# Substitutions in an antibody Fv modelled against an Azospirillum protein

The target is a DUF3606 domain-containing protein from Azospirillum.

Target sequence: MEHDDMTKKKGGELEIIARQFGFARDQLSAVADRMERAGFGDLAGEVRLLAGSAQFFLGEFERERGNAPTVEA

Starting Fv, with each chain numbered sequentially: VH: QVQLQESGPGLVKPSETLSLTCTVSGYSSRRLALWGWIRQPPGKGLEWIGSILTLGITFYNPSLKTRVTISVDTSKNQFSLKLSSVTAADTAVYYCARVKQYWNPGSGHLVAYFDIWGQGTMVTVSS VL: QSALTQPPSASGSPGQSVTISCTGTSSNIGGGAYVSWYQQHPGKAPKLMIYEDSKRASGVPDRFSGSKSGNTASLTVSGLQAEDEADYYCSSIDSSNNAVFGGGTKLTVL

All structures and binding effects here are computed predictions, not measurements.

## Trial 1

The substitutions are heavy Trp103 to Gln in CDR-H3 and light Asn97 to Trp in CDR-L3. The starting design, which is the baseline, cannot be placed reliably on the target, so its residues have no assignable contacts.

Next to the baseline, this variant is predicted to bind worse. Its placement is also uncertain, leaving no structural explanation, and it is dropped.

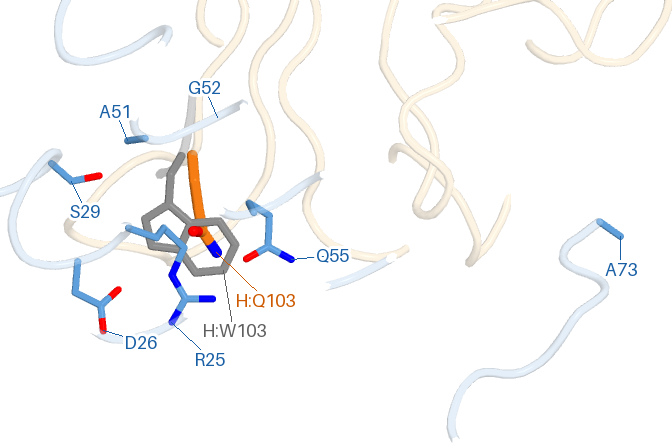
Heavy Trp103 to Gln, with the old side chain gray, the new one orange, and target residues including Arg25, Asp26 and Ser29 blue. Only one of the repeated predictions is pictured each time, with dashes for its possible hydrogen bonds; only those that persist from model to model count as bonds in the text.

## Trial 2

Heavy Leu34 to Phe in CDR-H1 is paired with heavy Leu110 to Ile in CDR-H3. Neither leucine has a known partner.

Predicted binding is essentially unaffected. Heavy Phe34 rests against target Leu49 and heavy Ile110 against target Gln55, but these contacts bring no clear advantage, and the baseline stands.

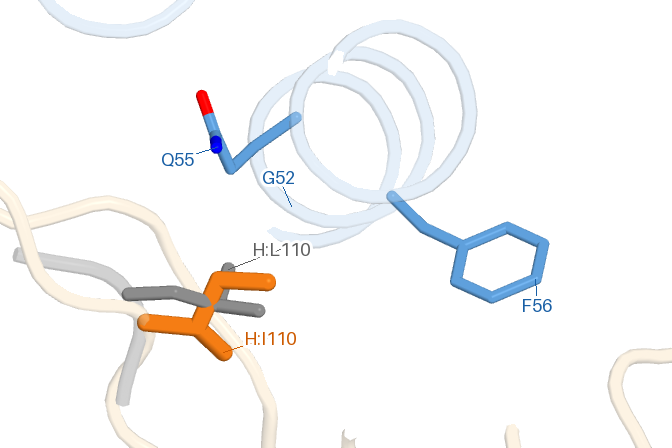
Heavy Leu110 to Ile, with target Gly52, Gln55 and Phe56.

## Trial 3

Heavy Arg31 to Val and light Ser27 to Asp alter the first CDR of each chain, where contacts are undefined.

The predicted effect is neutral. The Fv loses a positive charge and gains a negative one, yet still has no dependable position on the target. Neither substitution is kept.

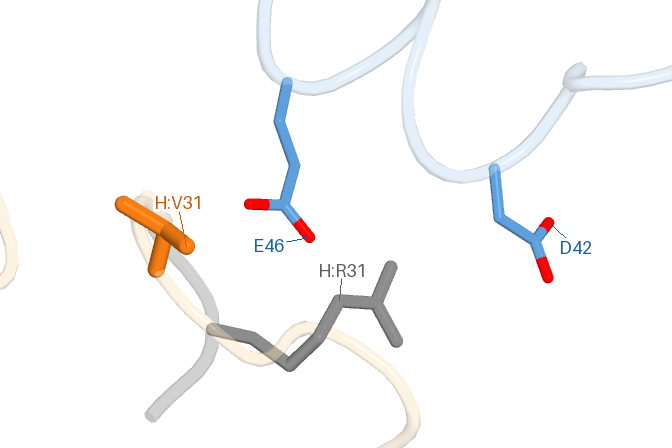
Heavy Arg31 to Val, with target Asp42 and Glu46.

## Trial 4

Heavy Leu32 to Met in CDR-H1 and heavy Leu110 to Lys replace two leucines whose partners are unresolved.

Predicted affinity falls, and the pair is rejected. Lysine would be costly to bury at a nonpolar site, but the complex is too uncertain to show whether that happens.

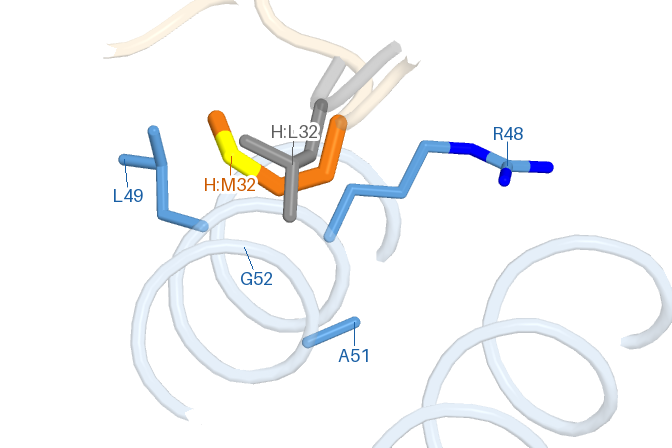
Heavy Leu32 to Met, with the old binder laid onto the new pose beside target Arg48, Leu49, Ala51 and Gly52.

## Trial 5

Heavy Phe59 to His in CDR-H2 accompanies light Ser96 to Ile in CDR-L3. Neither original residue has established contacts.

This variant is expected to bind about as well as the baseline. Heavy His59 meets target Phe56, and light Ile96 lies against target Arg63. Ring-to-ring contact is chemically reasonable, but there is no net gain and the baseline is retained.

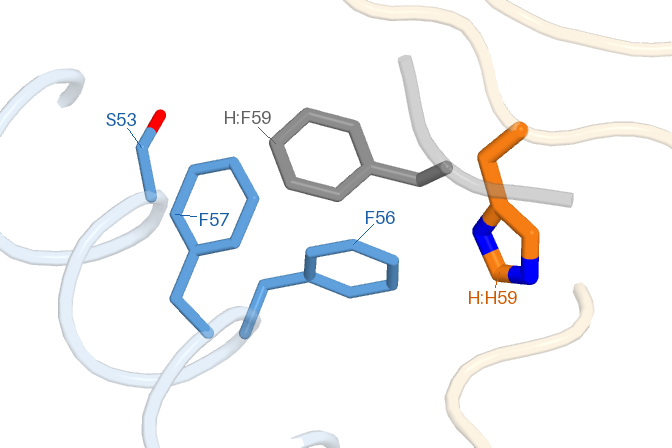
Heavy Phe59 to His, with target Ser53, Phe56 and Phe57.

## Trial 6

Heavy Leu32 to Met is combined with light Ser27 to Ala and light Ser96 to Glu, all at positions without defined partners.

Modelled binding hardly changes, no reliable arrangement emerges, and the set is dropped. Since heavy Met32 also appears in trial 4, the loss there may owe more to heavy Lys110, although the light substitutions blur the comparison.

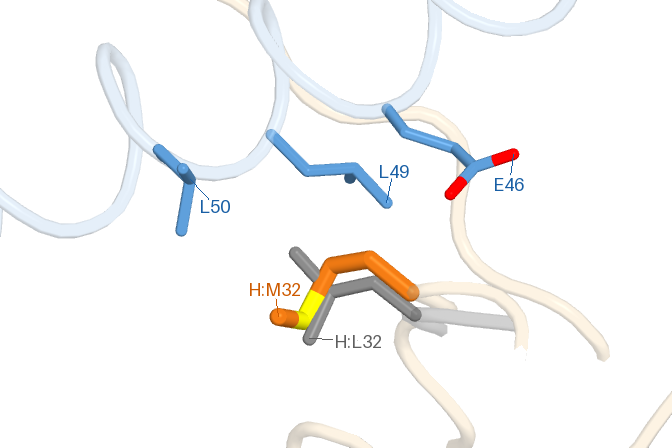
Heavy Leu32 to Met, with target Glu46, Leu49 and Leu50.

## Trial 7

Heavy Leu32 to Ile is tried with light Asn98 to Thr in CDR-L3. What the original residues touch is unknown.

The computed effect is neutral, so the baseline stays. Heavy Ile32 contacts target Glu46 and forms a backbone hydrogen bond to it, while light Thr98 makes no persistent contact. A backbone bond does not require any particular side chain.

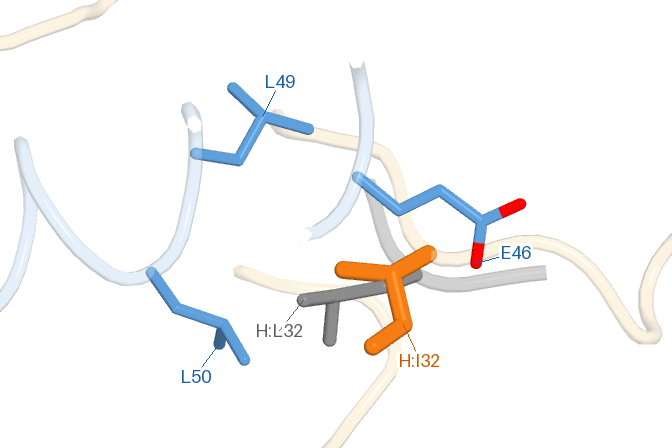
Heavy Leu32 to Ile, with target Glu46, Leu49 and Leu50.

## Trial 8

Heavy Leu110 to Ile returns, now with light Asn98 to Gly. The baseline offers no trustworthy contacts for either position.

Predicted affinity is about level, and neither substitution is adopted. Heavy Ile110 again touches target Gln55, and light Gly98 has no lasting partner. Two similar results suggest that exchanging these isomers at heavy 110 does little in this background.

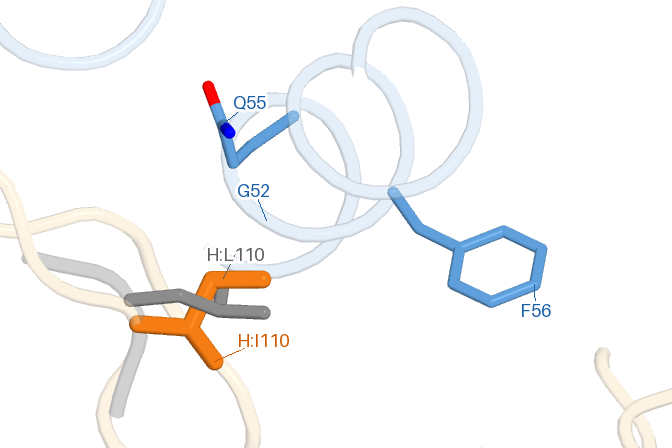
Heavy Leu110 to Ile, with target Gly52, Gln55 and Phe56.

## Trial 9

Heavy Leu34 to Ile and light Asn97 to Glu introduce a β-branched side chain and a negative charge where contacts are undetermined.

The variant is predicted to bind worse than the baseline and is discarded. Its position remains unresolved, so contacts cannot explain the loss.

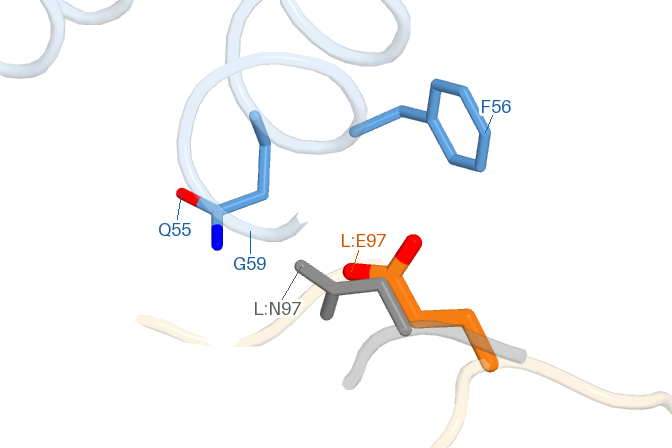
Light Asn97 to Glu, with target Gln55, Phe56 and Gly59.

## Trial 10

Heavy Gln101 to Met and heavy Gly108 to Arg both lie in CDR-H3, with no assignable contacts beforehand.

Predicted binding improves greatly, and this variant becomes the baseline. The Fv now has a defined position, with heavy Met101 lying across target Leu49, Gly52 and Ser53. Glycine leaves an exposed patch of helix that a flexible, nonpolar methionine can plausibly cover more cheaply than a polar glutamine. Heavy Arg108 sits near the like charge of target Arg25, which is no obvious benefit, although replacing glycine may stiffen the loop. The credit belongs to the pair.

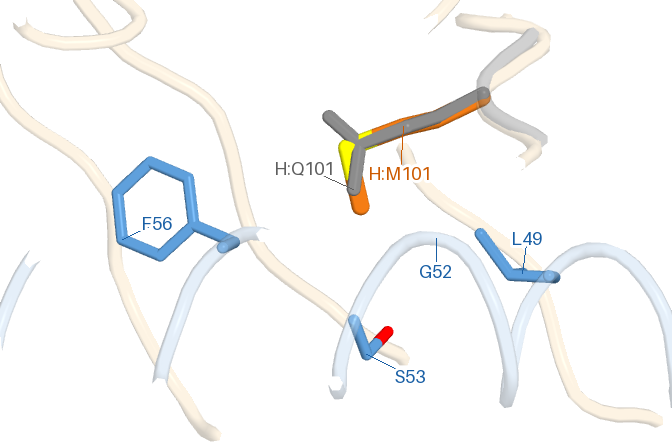
Heavy Gln101 to Met, with target Leu49, Gly52, Ser53 and Phe56.

## Trial 11

Heavy Pro105 to Leu and heavy Ala112 to Ile, both in CDR-H3, join light Asn97 to Gly. In the baseline, the proline touches target Ser29, the asparagine touches target Phe56, and the alanine has no stable contact.

The predicted effect is favorable, and all three enter the baseline. Heavy Leu105 reaches target Asp26 and Ala30, and heavy Trp103 gains a backbone hydrogen bond to target Ser29. Neither heavy Ile112 nor light Gly97 engages the target consistently. Removing proline may let the loop settle against this helical stretch, though its contribution is not isolated.

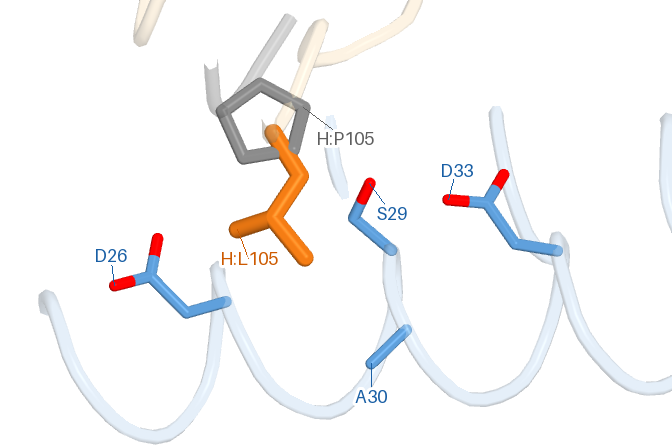
Heavy Pro105 to Leu, with target Asp26, Ser29, Ala30 and Asp33.

## Trial 12

The substitutions are heavy Leu32 to Gln and heavy Leu34 to Ile. Heavy Leu32 lies against target Glu46, Leu49 and Leu50, with a backbone hydrogen bond to the glutamate. Heavy Leu34 also touches target Leu49.

Predicted affinity drops sharply, and the baseline stays. Heavy Ile34 keeps its contact, but heavy Gln32 only grazes target Glu46 and Leu49 and loses the hydrogen bond. A polar amide probably covers the target's leucines poorly. Heavy Ile34, also present in the unfavorable trial 9, may share the blame.

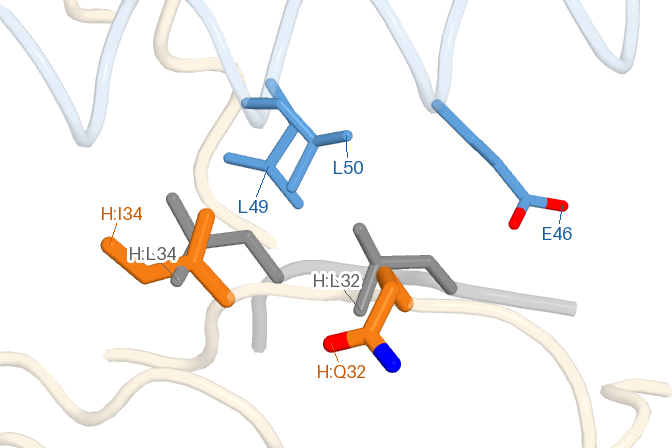
Heavy Leu32 to Gln and Leu34 to Ile, with target Glu46, Leu49 and Leu50.

## Trial 13

This trial makes heavy Met101 to Gln, Arg108 to Gly and His109 to Asn. In the current baseline, the methionine touches target Gly52 and Ser53, and the arginine forms a salt bridge with target Asp26 while remaining near target Arg25. The histidine has no regular partner.

The variant is expected to bind far worse than the baseline and is rejected. The Fv no longer docks in a dependable way. Because this undoes trial 10, it supports the importance of that pair, although heavy Asn109 may contribute.

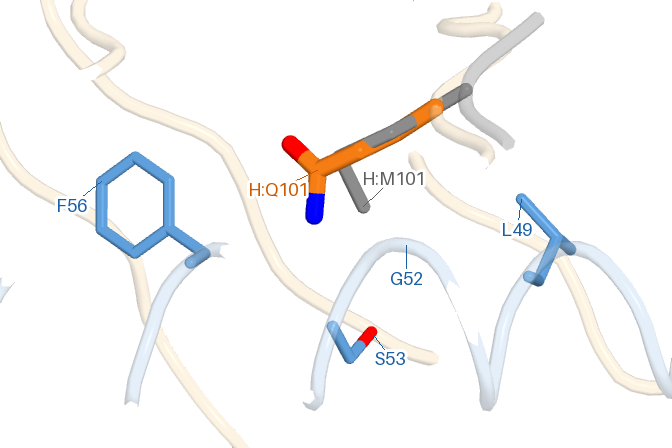
Heavy Met101 to Gln, with target Leu49, Gly52, Ser53 and Phe56.

## Trial 14

Heavy Phe59 to Tyr is paired with heavy Tyr102 to Leu in CDR-H3. The phenylalanine contacts target Phe56, and the tyrosine contacts target Arg48.

Modelled binding improves, making this the baseline. Both new residues keep those partners, but their surroundings change. Heavy Leu110 and Ile112 now reach target Phe56, while heavy Met101, Trp103 and Leu110 give up target Ser53, Ala51 and Gln55, respectively. The gain may come from gathering nonpolar side chains around the target's aromatic ring, though neither substitution can be credited alone.

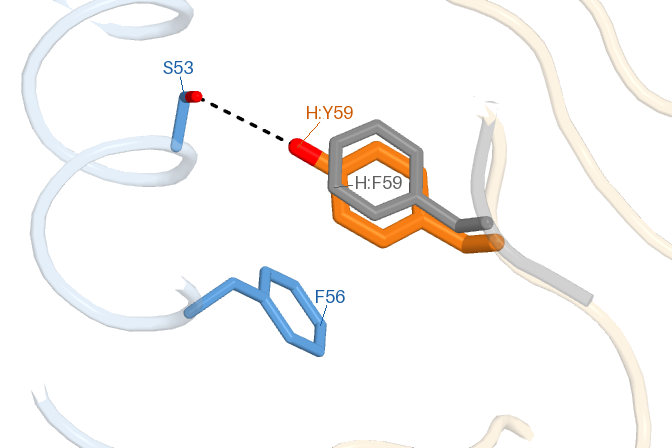
Heavy Phe59 to Tyr, with target Ser53 and Phe56.

## Trial 15

Heavy Leu32 to Ile is combined with heavy Leu110 to Tyr. The first leucine contacts target Glu46, Leu49 and Leu50, and the second covers target Gly52 and Phe56.

The predicted effect is strongly unfavorable, and both are dropped. Heavy Ile32 holds target Glu46, backbone bond included, but loses both leucines. Heavy Tyr110 keeps target Gly52 and trades Phe56 for Gln55. Heavy Met101 and Ile112 also leave target Phe56, and the methionine leaves target Leu49.

Regained contacts with target Ser53 and Ala51 do not compensate. The bulky tyrosine may disrupt the nonpolar cluster, while isoleucine's branching may limit its reach. That limit could have mattered less in trial 7, against a poorly defined baseline.

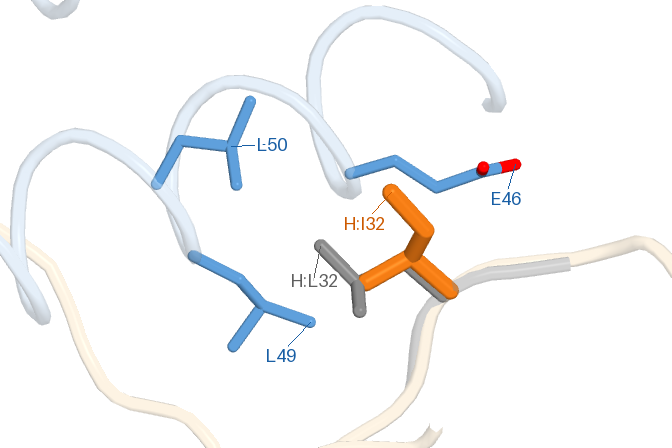
Heavy Leu32 to Ile, with target Glu46, Leu49 and Leu50.

## Trial 16

Heavy Leu32 to Glu and heavy Arg108 to Met replace the leucine beside target Glu46, Leu49 and Leu50 and the arginine paired with target Asp26.

Predicted affinity falls steeply, so the baseline stands. Heavy Glu32 retains the backbone bond but loses the target leucines and brings a negative charge beside target Glu46. Heavy Met108 merely brushes target Arg25 and Asp26. The repulsion from target Arg25 is gone, but so is the salt bridge, and either substitution could account for the loss.

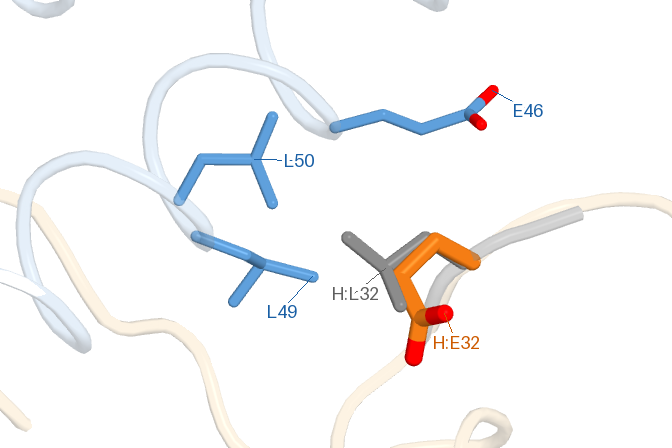
Heavy Leu32 to Glu, with target Glu46, Leu49 and Leu50.

## Trial 17

Heavy Met101 to Gln, Leu105 to Pro and Arg108 to Gly restore starting residues. The methionine now spans target Leu49, Gly52 and Phe56, the leucine touches target Asp26 and Ala30, and the arginine pairs with target Asp26.

Next to the baseline, this variant is predicted to bind far worse, and it is discarded. The Fv shifts on the target. Heavy Gln101 keeps only target Gly52, heavy Pro105 meets target Asp26 and Ser29, and heavy Gly108 has no stable partner. Heavy Leu110 and Ile112 also lose target Phe56, suggesting that the loop's contacts depend on one another.

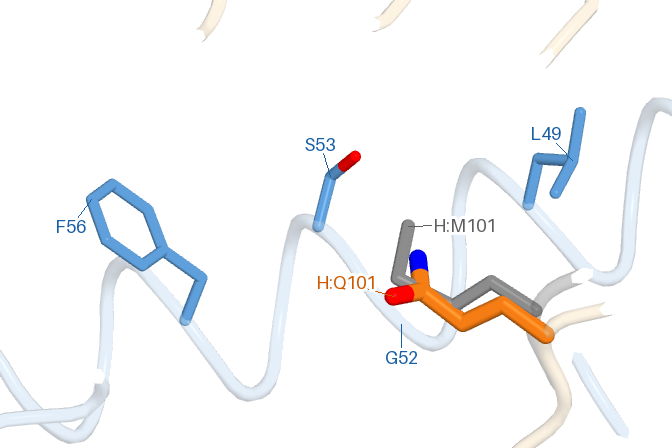
Heavy Met101 to Gln, with target Leu49, Gly52, Ser53 and Phe56.

## Trial 18

The substitutions are heavy Arg31 to Ser, Leu32 to Ile and Tyr59 to Trp. The arginine forms a salt bridge with target Glu46, the leucine contacts target Glu46, Leu49 and Leu50, and the tyrosine meets target Phe56.

Predicted binding suffers, and the baseline is kept. Heavy Ser31 scarcely reaches target Glu46, heavy Ile32 loses target Leu50, and heavy Trp59 preserves the aromatic contact. The missing salt bridge and reduced nonpolar cover are plausible causes. Removing this arginine was neutral in trial 3, perhaps because the bridge was not then established.

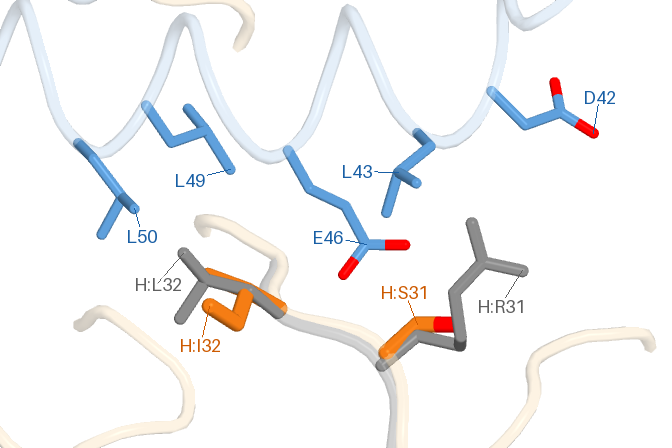
Heavy Leu32 to Ile and Arg31 to Ser, with target Asp42, Leu43, Glu46, Leu49 and Leu50.

## The resulting design

The best design is that of trial 14. It carries heavy Tyr59, Met101, Leu102, Leu105, Arg108 and Ile112, together with light Gly97. It has a confidently modelled interface and is predicted to bind far better than the start.

Final sequence: VH: QVQLQESGPGLVKPSETLSLTCTVSGYSSRRLALWGWIRQPPGKGLEWIGSILTLGITYYNPSLKTRVTISVDTSKNQFSLKLSSVTAADTAVYYCARVKMLWNLGSRHLVIYFDIWGQGTMVTVSS VL: QSALTQPPSASGSPGQSVTISCTGTSSNIGGGAYVSWYQQHPGKAPKLMIYEDSKRASGVPDRFSGSKSGNTASLTVSGLQAEDEADYYCSSIDSSGNAVFGGGTKLTVL

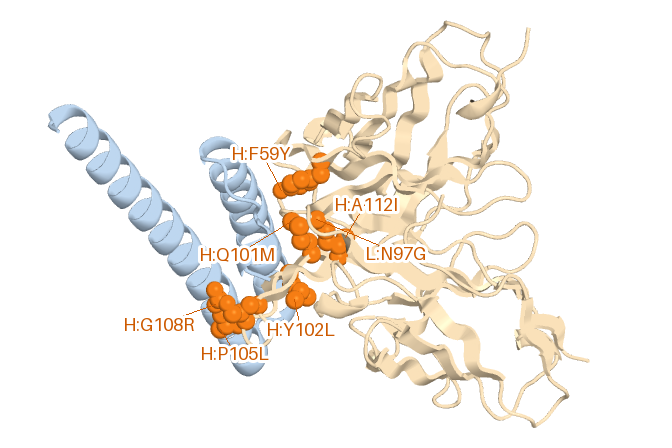
The final complex, with the target pale blue, the binder pale orange, and side chains that differ from the start as orange spheres.

## What this target wants from a binder

The predictions favor nonpolar cover along the target helix from Leu49 to Phe57, supplied by the heavy chain. Heavy Leu32, Leu34, Leu53 and Met101 gather around target Leu49. Heavy Tyr59, Met101, Leu110 and Ile112 surround target Phe56, and heavy Ile57 meets target Phe57. The preferred arrangement has leucine at heavy 32 and 110, flexible methionine at 101 and an aromatic ring at 59.

The flanks suit a mixture of charge and shape. Heavy Arg31 pairs with target Glu46, and heavy Arg108 with target Asp26 despite nearby target Arg25. Heavy Trp103 hydrogen-bonds to target Asp26 and, through backbone, Ser29, while heavy Leu102 and Leu105 rest on target Arg48 and Ala30, respectively.

Once this interface is established, the predictions disfavor variants with a polar, acidic or β-branched residue at heavy 32, glutamine at 101, tyrosine at 110, or the loss of either arginine. These substitutions were always made alongside others, so the advice for any single position remains an inference.